The starting design is a helical minibinder of 93 residues, directed against an ester cyclase from a Bacteroidota bacterium. All the structures and binding outcomes described here come from computational prediction, and none has been measured.

Target sequence: MATTDVVKLNEQVIETWNRHDTDKFLALCDESIVWTINKGPETFKGKQQVKEYFENWRNAFPDLNIRIRNTVSNADQISVEYEFTGTHKGDLRTRPDMPEINPTNKRVTAYGCYTARVKGGKLAEVNNYPDRLGLIDQLGVLESLHQSVH

Starting binder sequence: SNPEELKKKLIKLAREYRDEIMSEDPEKVAKVVDKVDKKFLTDENADAIIKFFDKYPPPEKYKKAYEEAKKAKGDEKAKKLIAVLLLVMKNGF

A model of the two together, with the target as the first chain:
Amino acid sequence: MATTDVVKLNEQVIETWNRHDTDKFLALCDESIVWTINKGPETFKGKQQVKEYFENWRNAFPDLNIRIRNTVSNADQISVEYEFTGTHKGDLRTRPDMPEINPTNKRVTAYGCYTARVKGGKLAEVNNYPDRLGLIDQLGVLESLHQSVH
Amino acid sequence: SNPEELKKKLIKLAREYRDEIMSEDPEKVAKVVDKVDKKFLTDENADAIIKFFDKYPPPEKYKKAYEEAKKAKGDEKAKKLIAVLLLVMKNGF
Repeated sequence: MATTDVVKLNEQVIETWNRHDTDKFLALCDESIVWTINKGPETFKGKQQVKEYFENWRNAFPDLNIRIRNTVSNADQISVEYEFTGTHKGDLRTRPDMPEINPTNKRVTAYGCYTARVKGGKLAEVNNYPDRLGLIDQLGVLESLHQSVH
Repeated sequence: SNPEELKKKLIKLAREYRDEIMSEDPEKVAKVVDKVDKKFLTDENADAIIKFFDKYPPPEKYKKAYEEAKKAKGDEKAKKLIAVLLLVMKNGF
């Protein structure tokens, strides 16, 4: 697979996130895709779990937008630095072992990076390293420590 | 010494000492907590952390430590609650 094909695949994947296109996103994924967040217990295996992850973030941030800041790639791998923006309008689950975060109506700008491997023209492995602490802080979740939150 | 100032301090500590917190070694985590100025070790801040955990209960693996923290007194209560909160925060909550 040529380097330009990997870059094009990545742009298509980002477009599905920005366009809210679940079906097209899954069509770009390998059947055995593995998607990991911060090398932690938050790992999604196969299209069904990756679909749930995609929809969790899309539903929480209906105006979600991802902007590519930098890209490095070869024939079957890509590394991307990105900016995530959105307004928190739906329930959000950031960890399987914690409660959902109810809508805060806060607008966030969060940065991160991911690496991905491509197999047969499809996304086969993603390792995403978002600034989750920065996101949670911007949502004001921790500010509830001294204010009447709810 | 208010909860907003404590929050800022904890975020800074969580970023700077991420490896120590991620190890979950009680001695390493305690040393990170020792970097919190004593002025933050108040009943107000302890109560604020408890109210946070009423809304967002800690994961099962930290539940025993959390219940023990709530039973402690004075500065030790605040220190133990901060330790649990740092452990919860370690991958961005």

The binder's first helix lies along the target's C-terminal region. Binder Lys7 forms salt bridges with target Asp137 and Glu143, Ile11 rests against target Asp137 and Leu142, and Arg15 pairs with target Asp131. At the start of this helix, Pro3 meets target Leu145 and His146, while Glu4 sits near the like charge of target Glu143. From the fourth helix, Ala48 contacts target Leu145, and Phe52 covers target Val141 and Leu142. Binder Tyr56, Pro59, Val88 and Phe93 engage a target loop running from Thr94 to Ile101, with Tyr56 and Phe93 also reaching target Val141.

Each trial makes one substitution in the binder and compares the variant with the reference, meaning the best design up to that point. The starting design is the first reference.

Trial 1 tests Tyr56→Phe. If this substitution is introduced, the predicted verdict for binding is severe impairment. In the reference, this loop tyrosine nestles against target Pro99, Ile101 and Val141. Phenylalanine keeps the ring and gives up only the hydroxyl, so it might be expected to suit such nonpolar neighbours, yet the variant cannot be placed reliably on the target. The hydroxyl may help to shape the binder's loop, but the tyrosine's contacts do not explain so large a loss. The tyrosine stays.

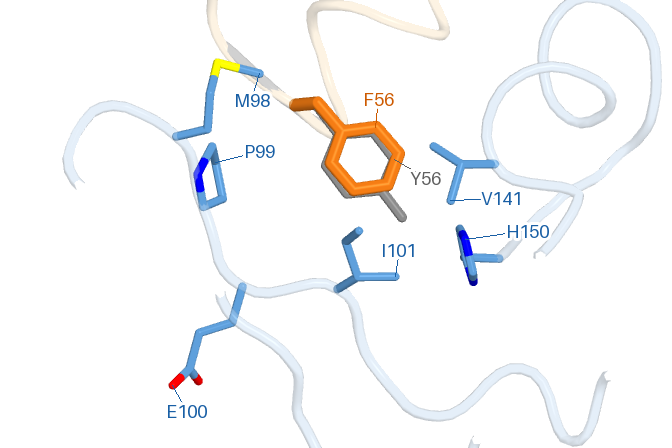
Tyr56→Phe laid onto the reference pose near target Met98, Pro99, Ile101 and Val141, with the old side chain gray, the new one orange and target residues blue. These views use one predicted model apiece and draw its polar contacts as dashes; the discussion ignores those that don't recur across predictions.

Trial 2 tests Arg15→Tyr in the first helix. It would seem that this leaves predicted affinity about where it was. The arginine's salt bridge to target Asp131 is replaced by a hydrogen bond to the same residue. The tyrosine also lies against target Asp131 and Leu133 and hydrogen bonds to the backbone of Gly134. A charge pair has been traded for a mixture of polar and nonpolar contacts, apparently of similar worth, and the reference is unchanged.

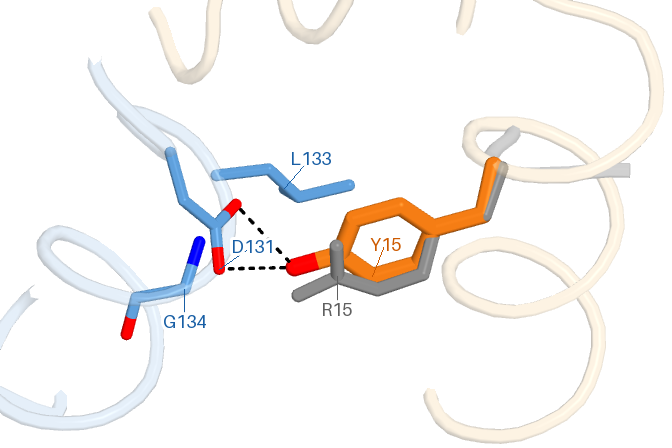
Arg15→Tyr beside target Asp131, Leu133 and Gly134.

Trial 3 tests Lys7→Gly. With glycine installed, the variant is predicted to be a roughly equivalent binder. Removing the side chain removes the salt bridges to target Asp137 and Glu143 and leaves only a glancing contact with Leu142. Salt bridges at a protein's surface often yield little, because water solvates the separated charges well, and that may be the case here. The substitution is not kept.

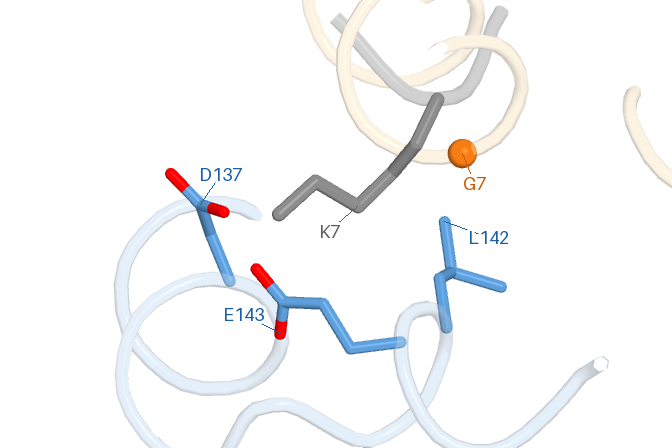
Lys7→Gly with target Asp137, Leu142 and Glu143.

Trial 4 tests Lys7→Arg. By the model's reckoning, this variant binds about as well as the reference. Arginine keeps the salt bridge to target Asp137, loses the one to Glu143, and extends along Leu142, Leu145 and His146. Elsewhere, the backbone of binder Glu4 hydrogen bonds to that of target Leu145, while binder Ala48 and Lys51 engage target Ser144. Since neither removing the side chain nor lengthening it makes much difference, position 7 appears to contribute little in the starting design. Lysine remains.

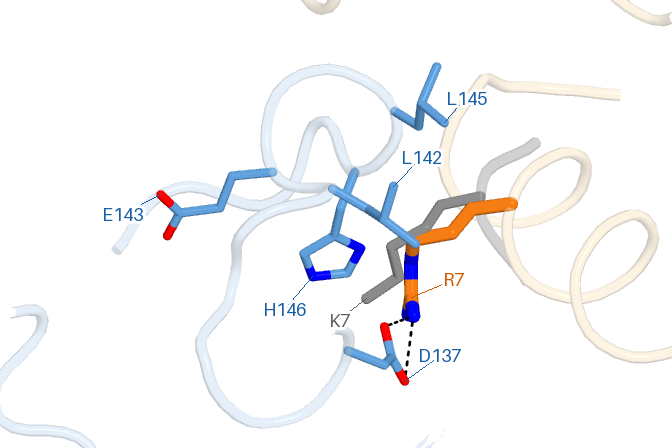
Lys7→Arg among target Asp137, Leu142, Glu143, Leu145 and His146.

Trial 5 tests Ile11→Asn, one helical turn further along. If asparagine is introduced, binding is predicted to suffer greatly. Isoleucine presses its branched hydrocarbon against target Asp137 and Leu142, whereas the variant finds no dependable binding arrangement. Asparagine is similar in size, but its amide needs hydrogen bond partners that a leucine side chain cannot supply, and it is also a poorer helix former. Either property could account for the result. Isoleucine is retained.

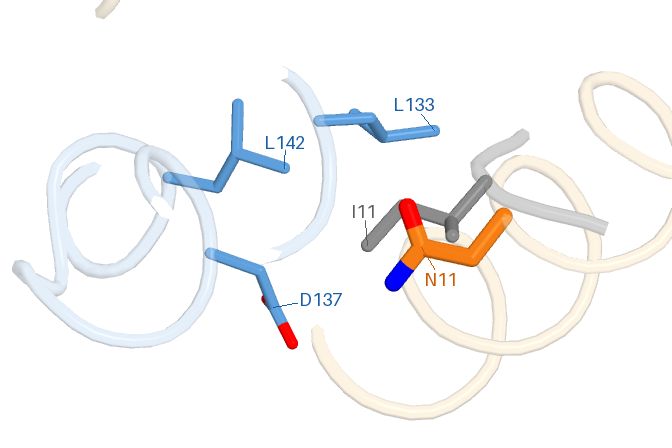
Ile11→Asn near target Leu133, Asp137 and Leu142.

Trial 6 tests Lys55→Trp in the fourth helix. This appears to leave predicted affinity far lower. The lysine only grazes target Asn102 and His150, so there is little direct contact to lose, yet with tryptophan the position of the binder becomes uncertain. A plausible inference is that the large, rigid indole is hard to accommodate where a flexible, charged chain can bend toward solvent. The variant is set aside.

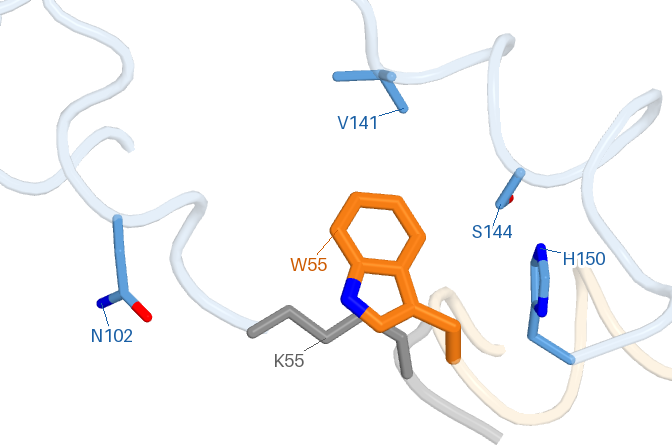
Lys55→Trp with target Asn102, Val141, Ser144 and His150.

Trial 7 tests Ala48→Trp, earlier in the same helix. With this tryptophan installed, the computed result is an essentially equivalent binder. Alanine touches target Leu145, but the much larger ring makes no lasting contact with the target. Contacts shift along the target loop: binder Tyr56 gains Met98, Pro59 moves from Asp97 and Met98 to Arg95, and Gly92 takes over from Val88 in making a backbone hydrogen bond to Arg95. A bigger side chain does not necessarily make a bigger interface, and alanine stays.

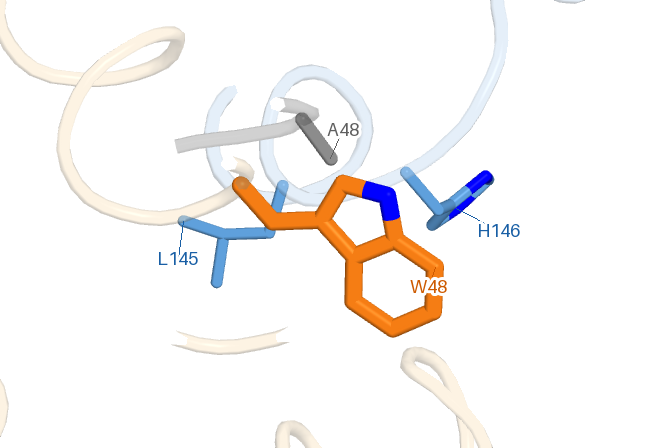
Ala48→Trp near target Leu145 and His146.

Trial 8 tests Lys55→Tyr. The model rates this variant a much weaker binder than the reference. The lysine's faint contacts with target Asn102 and His150 again give way to a complex with no well-defined arrangement. Tyrosine is smaller than tryptophan and carries a hydroxyl, but it too substitutes a stiff, neutral ring for a mobile, positive chain. The trials suggest that charge or flexibility matters here, without distinguishing between them. Lysine is kept.

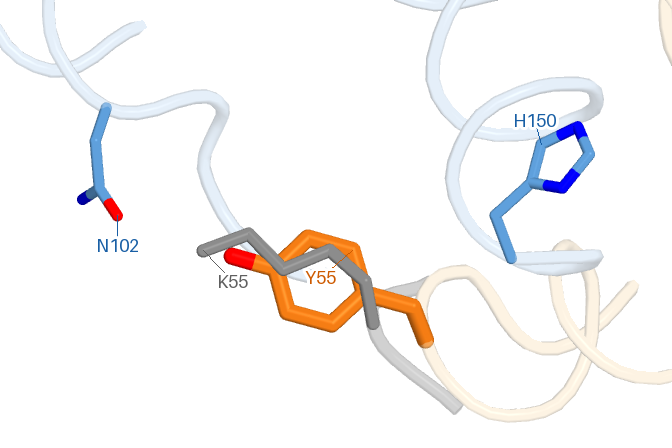
Lys55→Tyr beside target Asn102 and His150.

Trial 9 tests Pro57→Phe in the loop after the fourth helix. If phenylalanine is introduced, the predicted verdict is impairment. Proline brushes target Met98 and Pro99, nonpolar residues that might seem to invite a larger hydrophobic partner, but no trustworthy placement emerges for the variant. Proline restricts the backbone, so its value may lie in holding the loop that presents the neighbouring Tyr56. The reference stands.

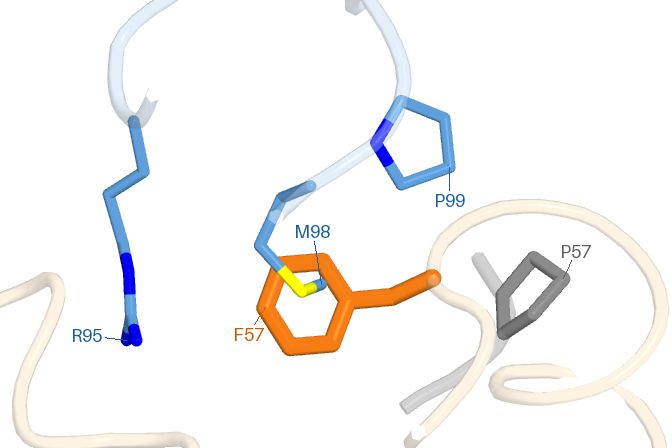
Pro57→Phe laid onto the reference pose near target Arg95, Met98 and Pro99.

Trial 10 tests Lys90→Arg in the sixth helix. It would seem that this leaves predicted affinity much higher. Lysine has no persistent contact with the target, and arginine makes only a light one with Leu133. The more noticeable changes lie elsewhere. Binder Gly92 and Phe93 gain backbone hydrogen bonds to target Arg95 and Arg132, respectively. Binder Val88 lets go of target Arg95 and Met98, and Lys7 loses its salt bridge to target Asp137.

The charge at position 90 is unchanged, and the arginine's own contact seems too small to explain the gain. It may instead favor a better seating of the binder's C-terminal end. The Gly92 bond is unlikely to be the whole reason, since it also appears with Ala48→Trp to no predicted benefit. The Arg90 variant becomes the reference.

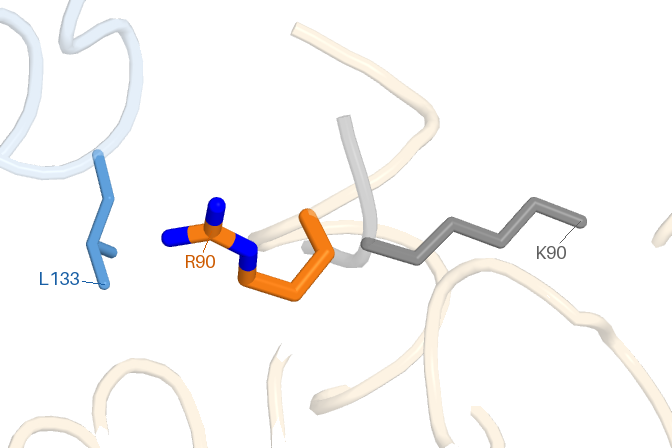
Lys90→Arg next to target Leu133.

Trial 11 tests Arg15→Tyr again, now in the presence of Arg90. With tyrosine installed, the variant is predicted to be a superior binder. In this reference, Arg15 both pairs with target Asp131 and lies against Leu133. Tyrosine gives up Asp131, stays against Leu133 and hydrogen bonds to the backbone of Gly134. Further away, binder Phe52 gains target Ser144, Tyr56 shifts from Pro99 to Met98, and Pro57 makes a backbone hydrogen bond to Arg95, while Pro59 releases Asp97 and Met98.

A ring with a polar tip is a reasonable match for a leucine beside an accessible backbone. However, tyrosine makes those same contacts in trial 2 without a predicted gain, so its advantage probably depends on how the binder sits once Arg90 is present. The design carrying both substitutions becomes the reference.

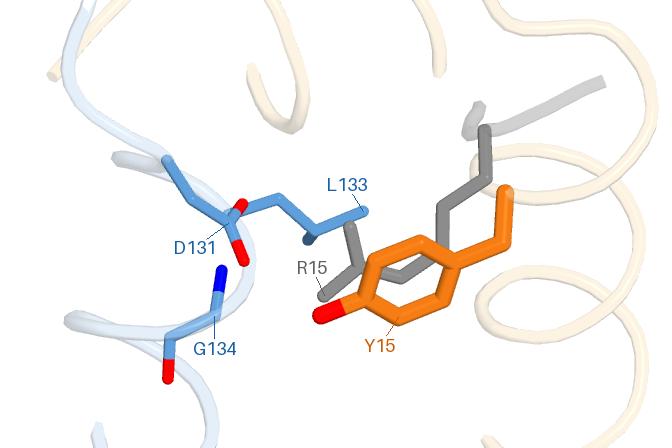
Arg15→Tyr in the Arg90 design, with target Asp131, Leu133 and Gly134.

Trial 12 tests Lys61→Arg in the fifth helix. By the model's reckoning, the variant is about as good a binder as the reference. Lysine skims target Pro41, and arginine settles against it more fully. The charge is preserved, and the extra contact is probably too peripheral to matter. The exchange that helps the prediction at position 90 is therefore no general recipe, and it is not adopted here.

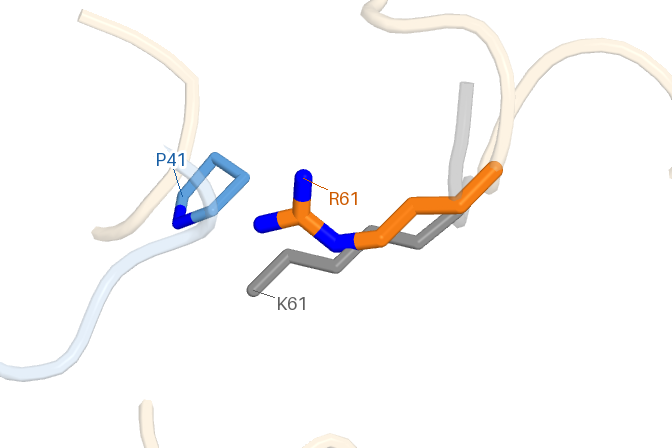
Lys61→Arg beside target Pro41.

Trial 13 tests Lys7→Trp. If this substitution is made, binding is expected to weaken. In the present reference, the lysine runs along target Leu142, Leu145 and His146, with a salt bridge to Glu143 and a hydrogen bond to His146. Tryptophan lies against Leu142 and Glu143 and hydrogen bonds to the backbone of Leu142, but loses the other interactions. Binder Pro3 and Glu4 also part from target His146, and Phe52 from Ser144. New contacts from binder Ile11, Ala14 and Lys55 to target Asp137, Leu133 and Leu145, respectively, evidently do not compensate.

Because glycine is tolerated here, albeit in the starting design, lost charge may not be the main cause. More likely the bulky ring displaces the beginning of the binder's first helix. Lysine stays.

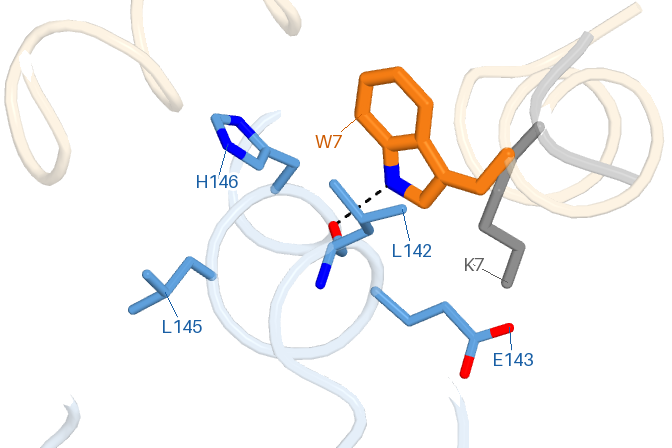
Lys7→Trp among target Leu142, Glu143, Leu145 and His146.

Trial 14 tests Glu4→Ala. Predicted affinity appears to remain about where it was. Both glutamate and alanine contact target His146, which suggests that the part of the residue nearest the backbone suffices and the carboxylate adds little. The reference is unchanged.

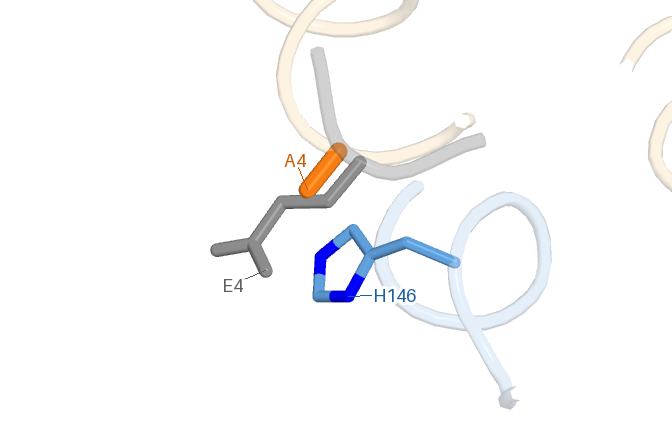
Glu4→Ala next to target His146.

Trial 15 tests Lys55→Arg. With arginine installed, the model predicts a comparable binder. Lysine, which in this reference leans on target Val149, is replaced by a side chain that hydrogen bonds to the backbone of target Glu100. Unlike the aromatic residues, arginine preserves both flexibility and positive charge, which may explain why it is tolerated, although those residues were tested in the starting design. The substitution is not carried forward.

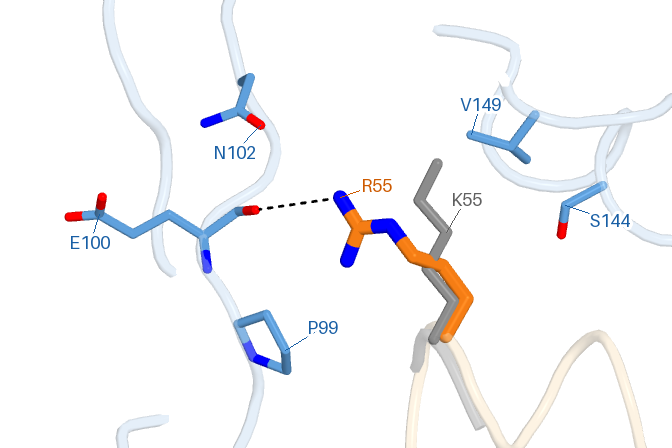
Lys55→Arg with target Pro99, Glu100, Asn102, Ser144 and Val149.

The best design overall is the reference established in trial 11, carrying Lys90→Arg and Arg15→Tyr. It is predicted to bind far better than the starting design, and its interface is modelled with confidence.

Final binder sequence: SNPEELKKKLIKLAYEYRDEIMSEDPEKVAKVVDKVDKKFLTDENADAIIKFFDKYPPPEKYKKAYEEAKKAKGDEKAKKLIAVLLLVMRNGF

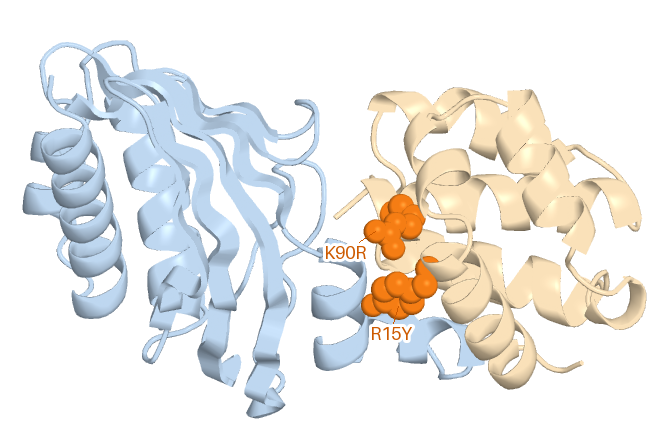
The whole final complex, with the target pale blue, the binder pale orange and the side chains that differ from the start shown as orange spheres.

For this target, the predictions favor nonpolar coverage of its Leu133, Val141, Leu142 and Leu145, supplied by binder Ile11, Phe52, Leu85, Met89 and Phe93. Of these binder positions only Ile11 is tested, and it appears to need its hydrophobic side chain. The target loop around Arg95, Met98 and Pro99 is met by binder Tyr56, whose hydroxyl seems important, and Pro57, which probably shapes the binder's own loop. Backbone hydrogen bonds from binder Pro57 and Gly92 to target Arg95, and from Phe93 to target Arg132, complete this side of the interface. Beside target Leu133, the favored combination is arginine at binder position 90 with tyrosine at position 15.

Binder positions 7 and 55 are well served by flexible, positively charged side chains, although position 7 also accepts glycine in the starting design. The substitutions tried at positions 4, 48 and 61 make little predicted difference. The predictions argue against aromatic rings at position 55, tryptophan at 7, asparagine at 11, and phenylalanine in place of either Tyr56 or Pro57.